Changing an antibody Fv against a YlxR domain-containing protein

The target is a YlxR domain-containing protein from Desulfitobacteriaceae: MKTKKIPMRMCLGCQEMKPKKELLRIVKVQDDVLEFDETSKKNGRGAYLCKDQACLEKAVKQRKFQKILGLDPSEEVLGKLGKQCDLP

The starting Fv, with its heavy (H:) and light (L:) chains each numbered sequentially: VH: QVQLVQSGAEVKKPGASVKVSCKASGYTFTDHYIHWVRQAPGQGLEWMGYISPLIGVAKYAQNFQDRVTMTRDTSISTAYMELSRLRSDDTAVYYCARNLDLDKKIFVMDYWGQGTTVTVSS VL: DIVMSQSPSSLSASVGDRVTITCKSSQSLYDSDDGKNDLAWYQQKPGKSPKLLIYWASTRESGVPDRFSGSGSGTDFTLTISSLQPEDFATYYCQQWYSGITFGQGTKLEIK

Predicted starting complex, target first:
């Protein structure tokens, strides 16, 4: 049985490649809606973040969600993402 | 010059809530976390939590998790701390303080408000 | 929670003395990602808000006189005032941010 390679994705905040399973996923599920994709099963274009509040804040400050997904997350989505992030 | 100006003294009865404001000036409000720290009479400093004004997310010390709410209004550069179900041992001076943010993961407080005295008595 | 233990709880000293205050943490404060210790020192004068003196164990905040210095690594840290001045009468606190944020209980410094 072949061992599958670990899929890697770039964190939107720090721009480092990390194992996909260590990252939070944000997905555009409609033309004007972003969601936190807790299961990584939602269809749509996704972006990824470390579970680190500094990465979330850098992405917001640099408007990376707008640049990559075409819109900014709501305060509700930011709240959900923030709850998943470690306190430094 | 950086300044944090807090709301005035409060006298409360046990079971009530208090909401303290902290108005920031002299810097970009959303660039720095705001901490809340209290000090009971004759006692040391006790960290309560912080809020990110940029994203509105707060993190609380475990002891306060179920009684404290930290919010902000970016349009007036003001942070808020609300403590509910007050007890007499919540009598303290409450400080807001700005985080020293140098694009690093540092959590120290470089500018402090003047403090707000909250007295909880029957 | 990381417990921060300061010693002594209080002391008296004369102007011109060298004073040391210690802070011990229940866990190492060394962050291998940046090679720094997550420890700060604050000064608080009676009736006033605290003032940041030192962060990363040994980095002086802007405007803090050279007589204040910090040292130590891991779990053991020291604040030194090399030549005590009358305005240094205060209570001193250490603080960590390695895991959560906690302060030491304070060291009250009285000037004779």

Every structure and binding outcome described here is computed, not measured.

1. There is reason to expect that H:D31F makes binding weaker than in the starting design, which is the first reference. H:Asp31, in CDR-H1, forms a salt bridge with target Lys61. Phenylalanine replaces that negative charge with a bulky, neutral ring, and the variant cannot be placed reliably on the target. Losing the charge pair is a plausible cause, and the aspartate stays.

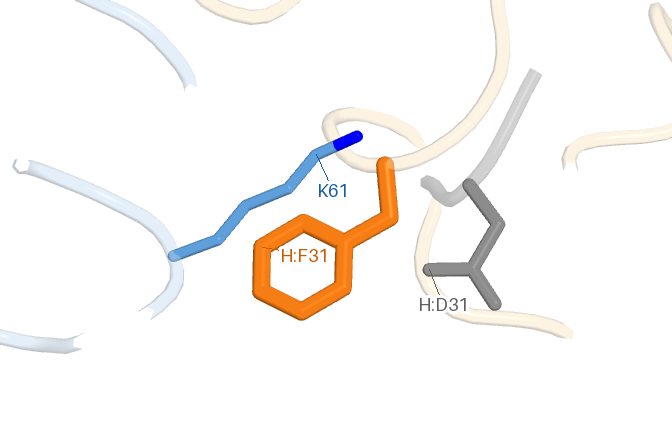
H:D31F beside target Lys61, with the old side chain in gray, the new one in orange and the target in blue. In every panel, a dashed line is a polar contact in that particular model; the text follows the consensus of the predictions, so the two can differ.

2. The H:V57Q variant's affinity is estimated to be lower than that of the reference. H:Val57, in CDR-H2, rests against target Gly82, where the lack of a side chain leaves the helix backbone exposed. With glutamine, no dependable binding arrangement emerges. A compact, nonpolar residue probably suits this surface better than a long, polar one, and valine is kept.

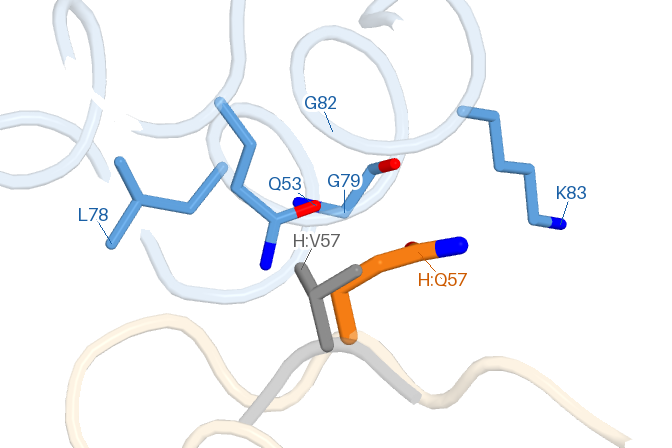
H:V57Q with target Gln53, Leu78, Gly79, Gly82 and Lys83.

3. The H:Y50P variant is predicted to gain affinity. H:Tyr50, in CDR-H2, lies against target Leu87, which proline only grazes. New contacts appear elsewhere, though: H:Tyr33 reaches target Leu87, and H:Leu102 in CDR-H3 meets target Ala54 and Glu57. The benefit may therefore come from removing a large ring and letting the neighbouring loops settle. This variant becomes the reference.

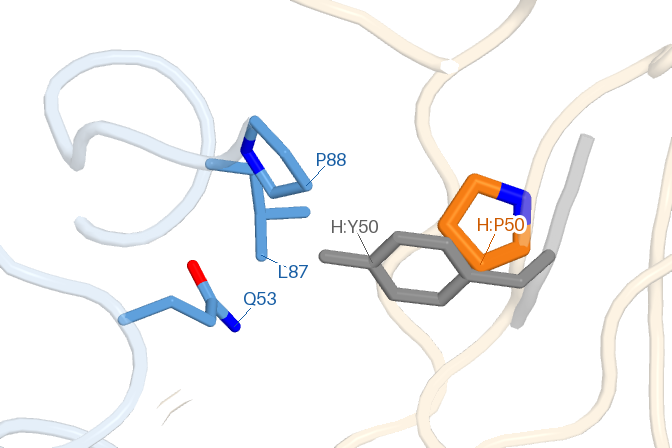
H:Y50P with target Gln53, Leu87 and Pro88.

4. As modelled, H:Y33K leaves binding about as it is. H:Tyr33, in CDR-H1, hydrogen-bonds to target Gln53 and Glu57 and sits against both, as well as Leu87. Lysine trades all this for a salt bridge with Glu57. Meanwhile, H:Ile55 picks up target Gln53 and H:Lys104 picks up target Ala54, but H:Leu102 loses its contacts and H:Lys105 loses its salt bridge with target Asp52. The gains and losses seem to cancel, and the change is not kept.

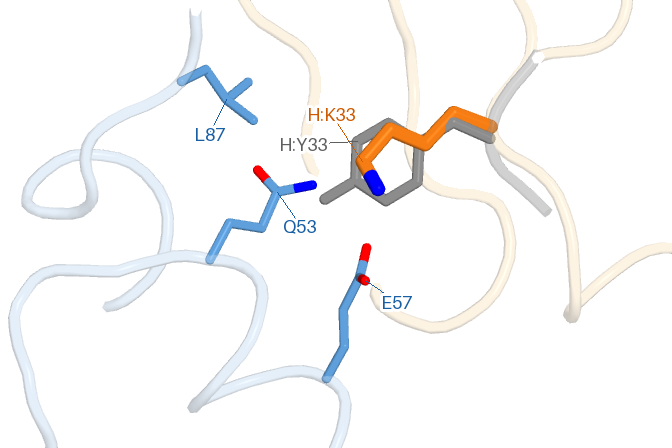
H:Y33K with target Gln53, Glu57 and Leu87.

5. There is reason to expect that H:D103S + L:D33G makes binding stronger. These positions, in CDR-H3 and CDR-L1 respectively, have no consistent contact with the target before or after. Elsewhere, H:Pro50 settles against target Leu87 and H:Ile55 against target Gln53, while H:Leu102 leaves target Ala54 and Glu57 and the bridge from H:Lys105 to target Asp52 breaks. These shifts do not clearly explain the gain. Removing two negative charges might help near an acidic patch, but neither change can be credited alone. Both join H:Y50P in the reference.

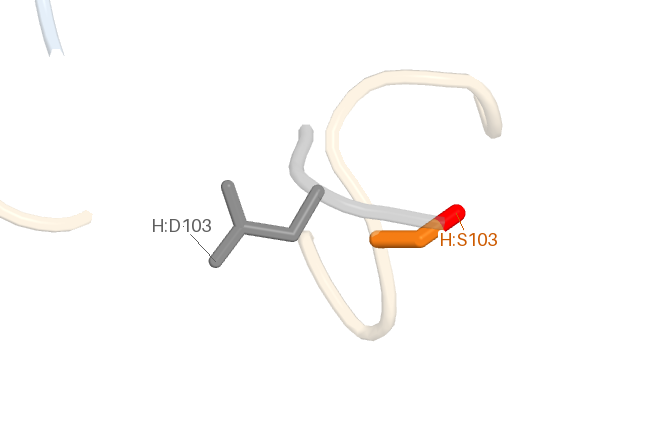
H:D103S, with the old binder laid onto the new pose and no target residue near enough to draw.

6. The H:F107I variant's affinity is estimated to be lower than that of the reference. H:Phe107, in CDR-H3, lies against Pro88 at the end of the target sequence, whereas isoleucine finds no lasting contact. Aromatic rings pair well with proline rings, and the shorter, branched side chain probably lacks the reach and flat face needed here. Phenylalanine stays.

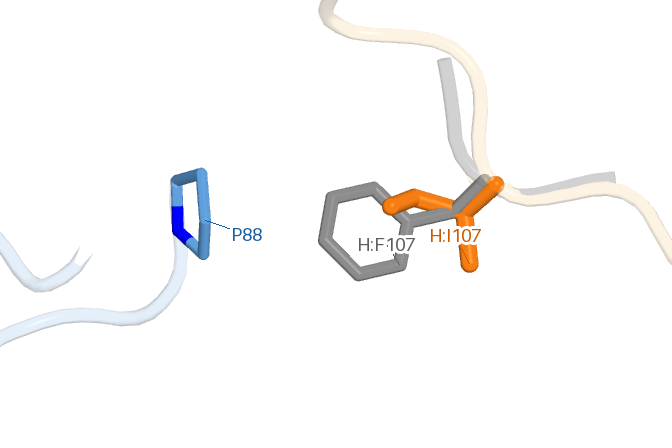
H:F107I with target Pro88.

7. The H:S52N variant is predicted to lose a great deal of affinity. H:Ser52, in CDR-H2, hydrogen-bonds to target Glu57, and with asparagine the complex can no longer be modelled with confidence. Asparagine can donate hydrogen bonds too, so the likely problem is size and geometry: its amide may not fit where the small hydroxyl does. Serine is retained.

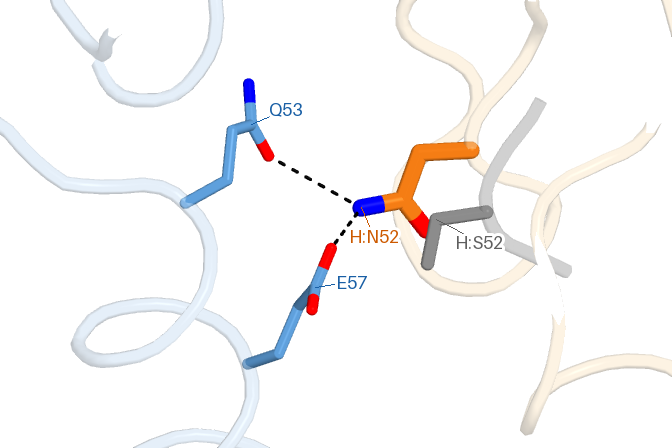
H:S52N with target Gln53 and Glu57.

8. As modelled, H:L54E weakens binding to the target. H:Leu54, in CDR-H2, covers Glu57, Val60 and Lys61 along a target helix. Glutamate keeps only the contact with Lys61, and forms no salt bridge with it. Giving up nonpolar contact with Val60 while bringing a negative charge near Glu57 probably accounts for the loss. The reference keeps leucine.

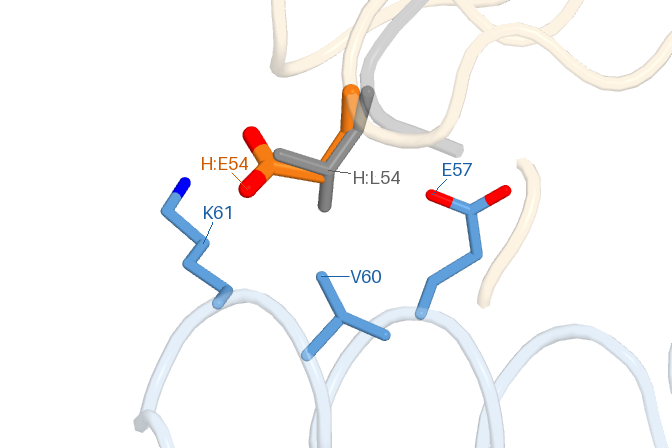
H:L54E with target Glu57, Val60 and Lys61.

9. There is reason to expect that H:Y33R makes binding weaker. In the current reference, H:Tyr33 hydrogen-bonds to target Gln53 and Glu57 and leans on the latter. Arginine replaces these contacts with a salt bridge to Glu57, and H:Pro50 loses its hold on target Leu87. As with lysine, a complementary charge brings no net benefit, perhaps because a long side chain here disturbs its neighbours. The change is dropped.

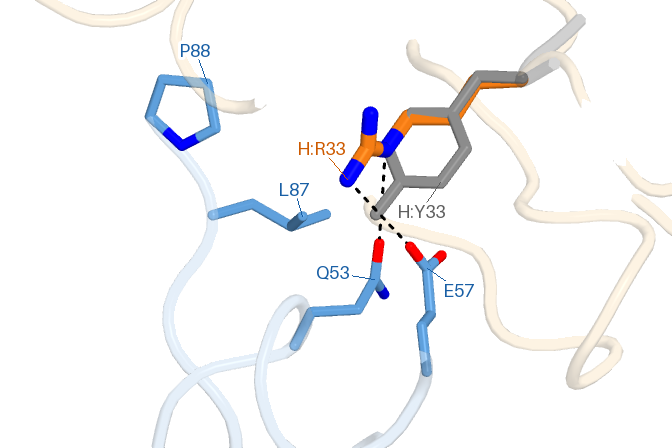
H:Y33R with target Gln53, Glu57, Leu87 and Pro88.

10. The H:L54F + H:V57Y variant's affinity is estimated to be far lower than that of the reference. H:Leu54 normally meets target Glu57, Val60 and Lys61, and H:Val57 meets target Gly82. With aromatic rings at both CDR-H2 positions, the Fv has no convincing placement. Crowding against the target's helices is a reasonable guess, though this variant cannot separate the two changes. Neither is kept.

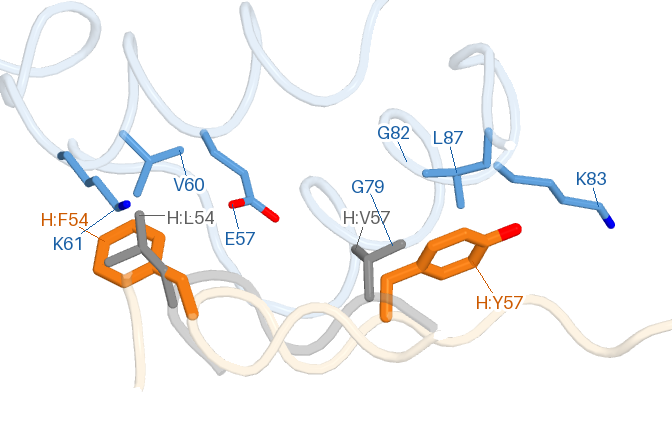
H:L54F + H:V57Y with target Glu57, Val60, Lys61, Gly79, Gly82, Lys83 and Leu87.

11. The H:S52N + H:F107S variant is predicted to lose much of its affinity. It replaces both the serine that hydrogen-bonds to target Glu57 and the ring that lies against target Pro88, and the resulting binding mode is uncertain. Since H:S52N alone already causes a large predicted loss, this says little about H:F107S itself. The reference stands.

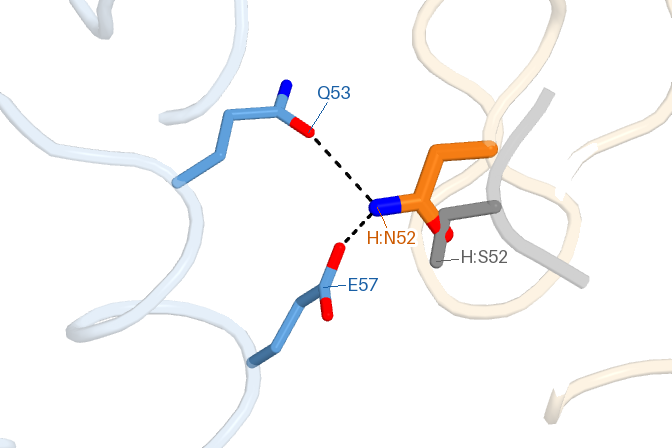
The H:S52N change of this pair, with target Gln53 and Glu57.

12. As modelled, H:I55L + H:K104I greatly weakens binding. H:Ile55, in CDR-H2, nestles among target Gln53, Leu56, Glu57, Val60 and Leu78. H:Lys104, in CDR-H3, touches target Ala54 and Pro88 and forms a salt bridge with Glu57. The variant yields no trustworthy complex. Leucine's different branching may spoil the fit, and isoleucine cannot replace the lysine's charge, so either change or both could be responsible. Both are discarded.

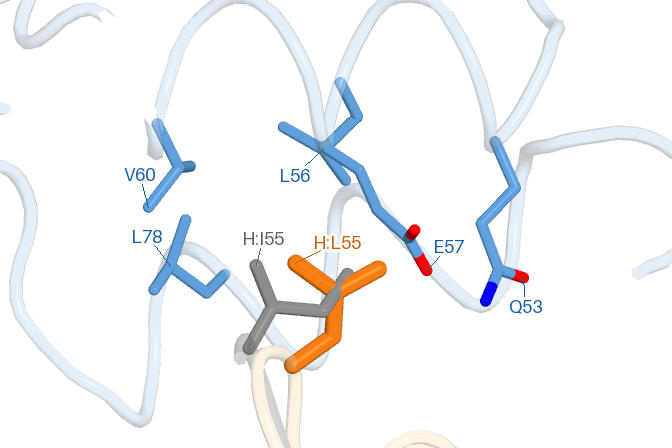
H:I55L with target Gln53, Leu56, Glu57, Val60 and Leu78.

13. There is reason to expect that H:L54F alone makes binding much weaker. Where leucine fits against target Glu57, Val60 and Lys61, phenylalanine leaves the Fv without a well-defined position. This change is thus enough to produce a loss like that of variant 10, although H:V57Y is not thereby shown to be harmless. Together with H:L54E, it suggests that the site needs a nonpolar side chain of moderate size. Leucine stays.

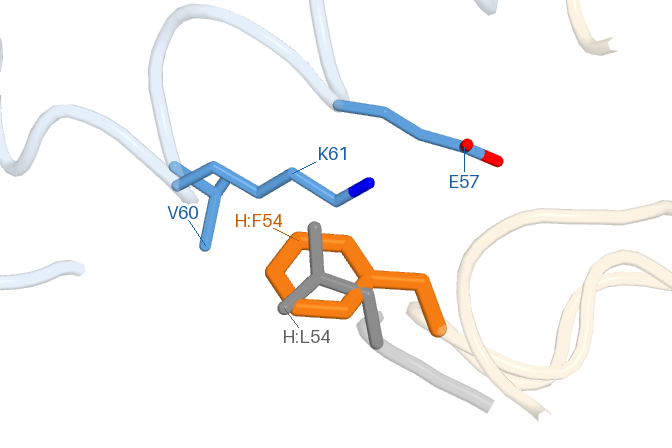
H:L54F with target Glu57, Val60 and Lys61.

14. The H:Y33S variant's affinity is estimated to be far higher than that of the reference. Serine gives up the tyrosine's hydrogen bonds to target Gln53 and Glu57 and only brushes those residues. H:Leu102, however, now lies across target Gln53, Ala54 and Glu57. A small residue at H:33 probably makes room for CDR-H3 to close onto the helix, which the long lysine and arginine would not do. The change is carried into the reference.

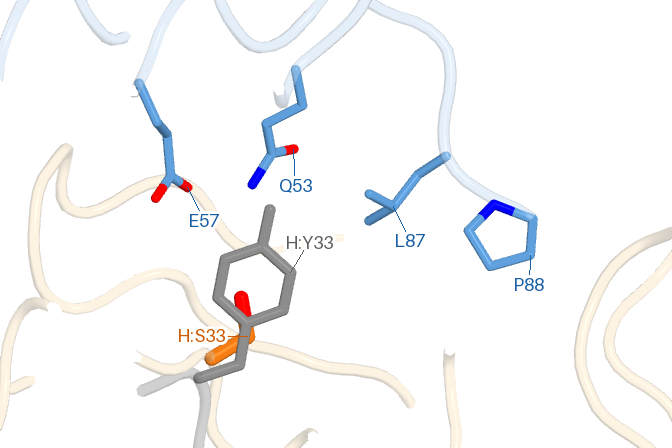
H:Y33S with target Gln53, Glu57, Leu87 and Pro88.

15. The L:S58D variant is predicted to keep roughly the same affinity. Neither serine nor aspartate at this CDR-L2 position makes a persistent contact with the target, so the added charge presumably has little to act on. The change is not adopted.

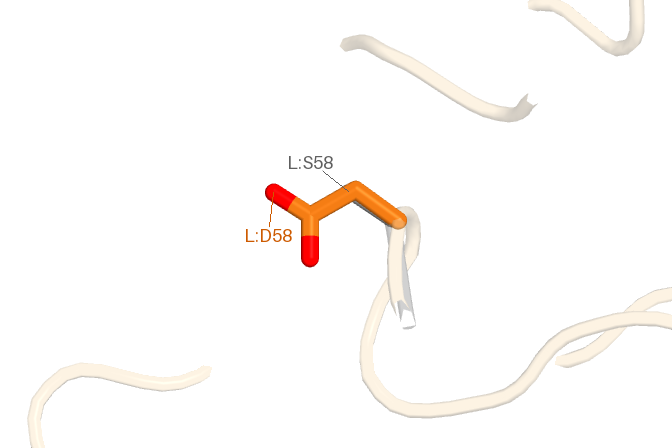
L:S58D, with no target residue near enough to draw.

The best design overall carries H:Y33S + H:Y50P + H:D103S + L:D33G. Its interface is modelled with confidence, and it is predicted to bind far better than the starting Fv.

Its sequence: VH: QVQLVQSGAEVKKPGASVKVSCKASGYTFTDHSIHWVRQAPGQGLEWMGPISPLIGVAKYAQNFQDRVTMTRDTSISTAYMELSRLRSDDTAVYYCARNLDLSKKIFVMDYWGQGTTVTVSS VL: DIVMSQSPSSLSASVGDRVTITCKSSQSLYDSGDGKNDLAWYQQKPGKSPKLLIYWASTRESGVPDRFSGSGSGTDFTLTISSLQPEDFATYYCQQWYSGITFGQGTKLEIK

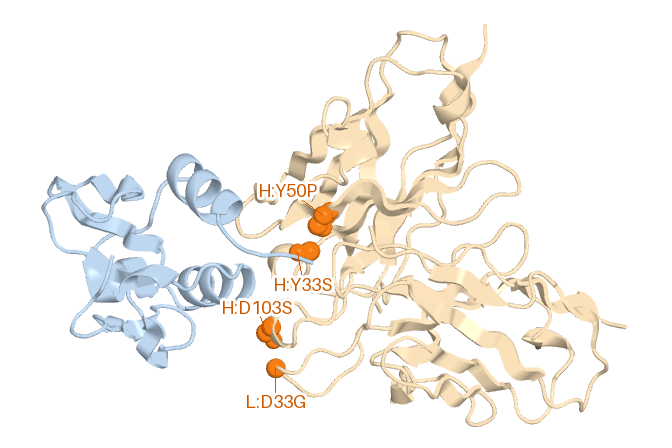
The whole final complex, with the target in pale blue, the binder in pale orange and the side chains that differ from the start as orange spheres.

So what does this target want? The predictions favor a closely fitted CDR-H2 against its helices. That means a small hydroxyl at H:52 for target Glu57, leucine at H:54 for target Glu57 and Val60, isoleucine at H:55 for the patch around target Leu56 and Leu78, and compact valine at H:57 over target Gly79 and Gly82. From CDR-H3, nonpolar H:Leu102 covers target Gln53, Ala54 and Glu57, while aromatic H:Phe107 meets target Leu87 and Pro88.

Around this core, the favored design pairs H:Asp31 with target Lys61, framework H:Arg72 with target Glu75, and H:Lys105 once again with target Asp52. H:Lys59 hydrogen-bonds to the target backbone at Gly82 and Cys85, and L:Gly100 makes a backbone hydrogen bond with target Pro88. Of these outer positions, only H:31 is tested by a variant.

The predictions also favor small residues in place of the tyrosines at H:33 and H:50, along with the joint removal of the aspartates at H:103 and L:33. They argue against enlarging H:52 or H:57, putting an acid or an aromatic ring at H:54, and giving up the charge at H:31 or the ring at H:107. Long, positive side chains at H:33 are best avoided too: they reach target Glu57, yet the predicted gain comes with a serine that hardly contacts the target at all.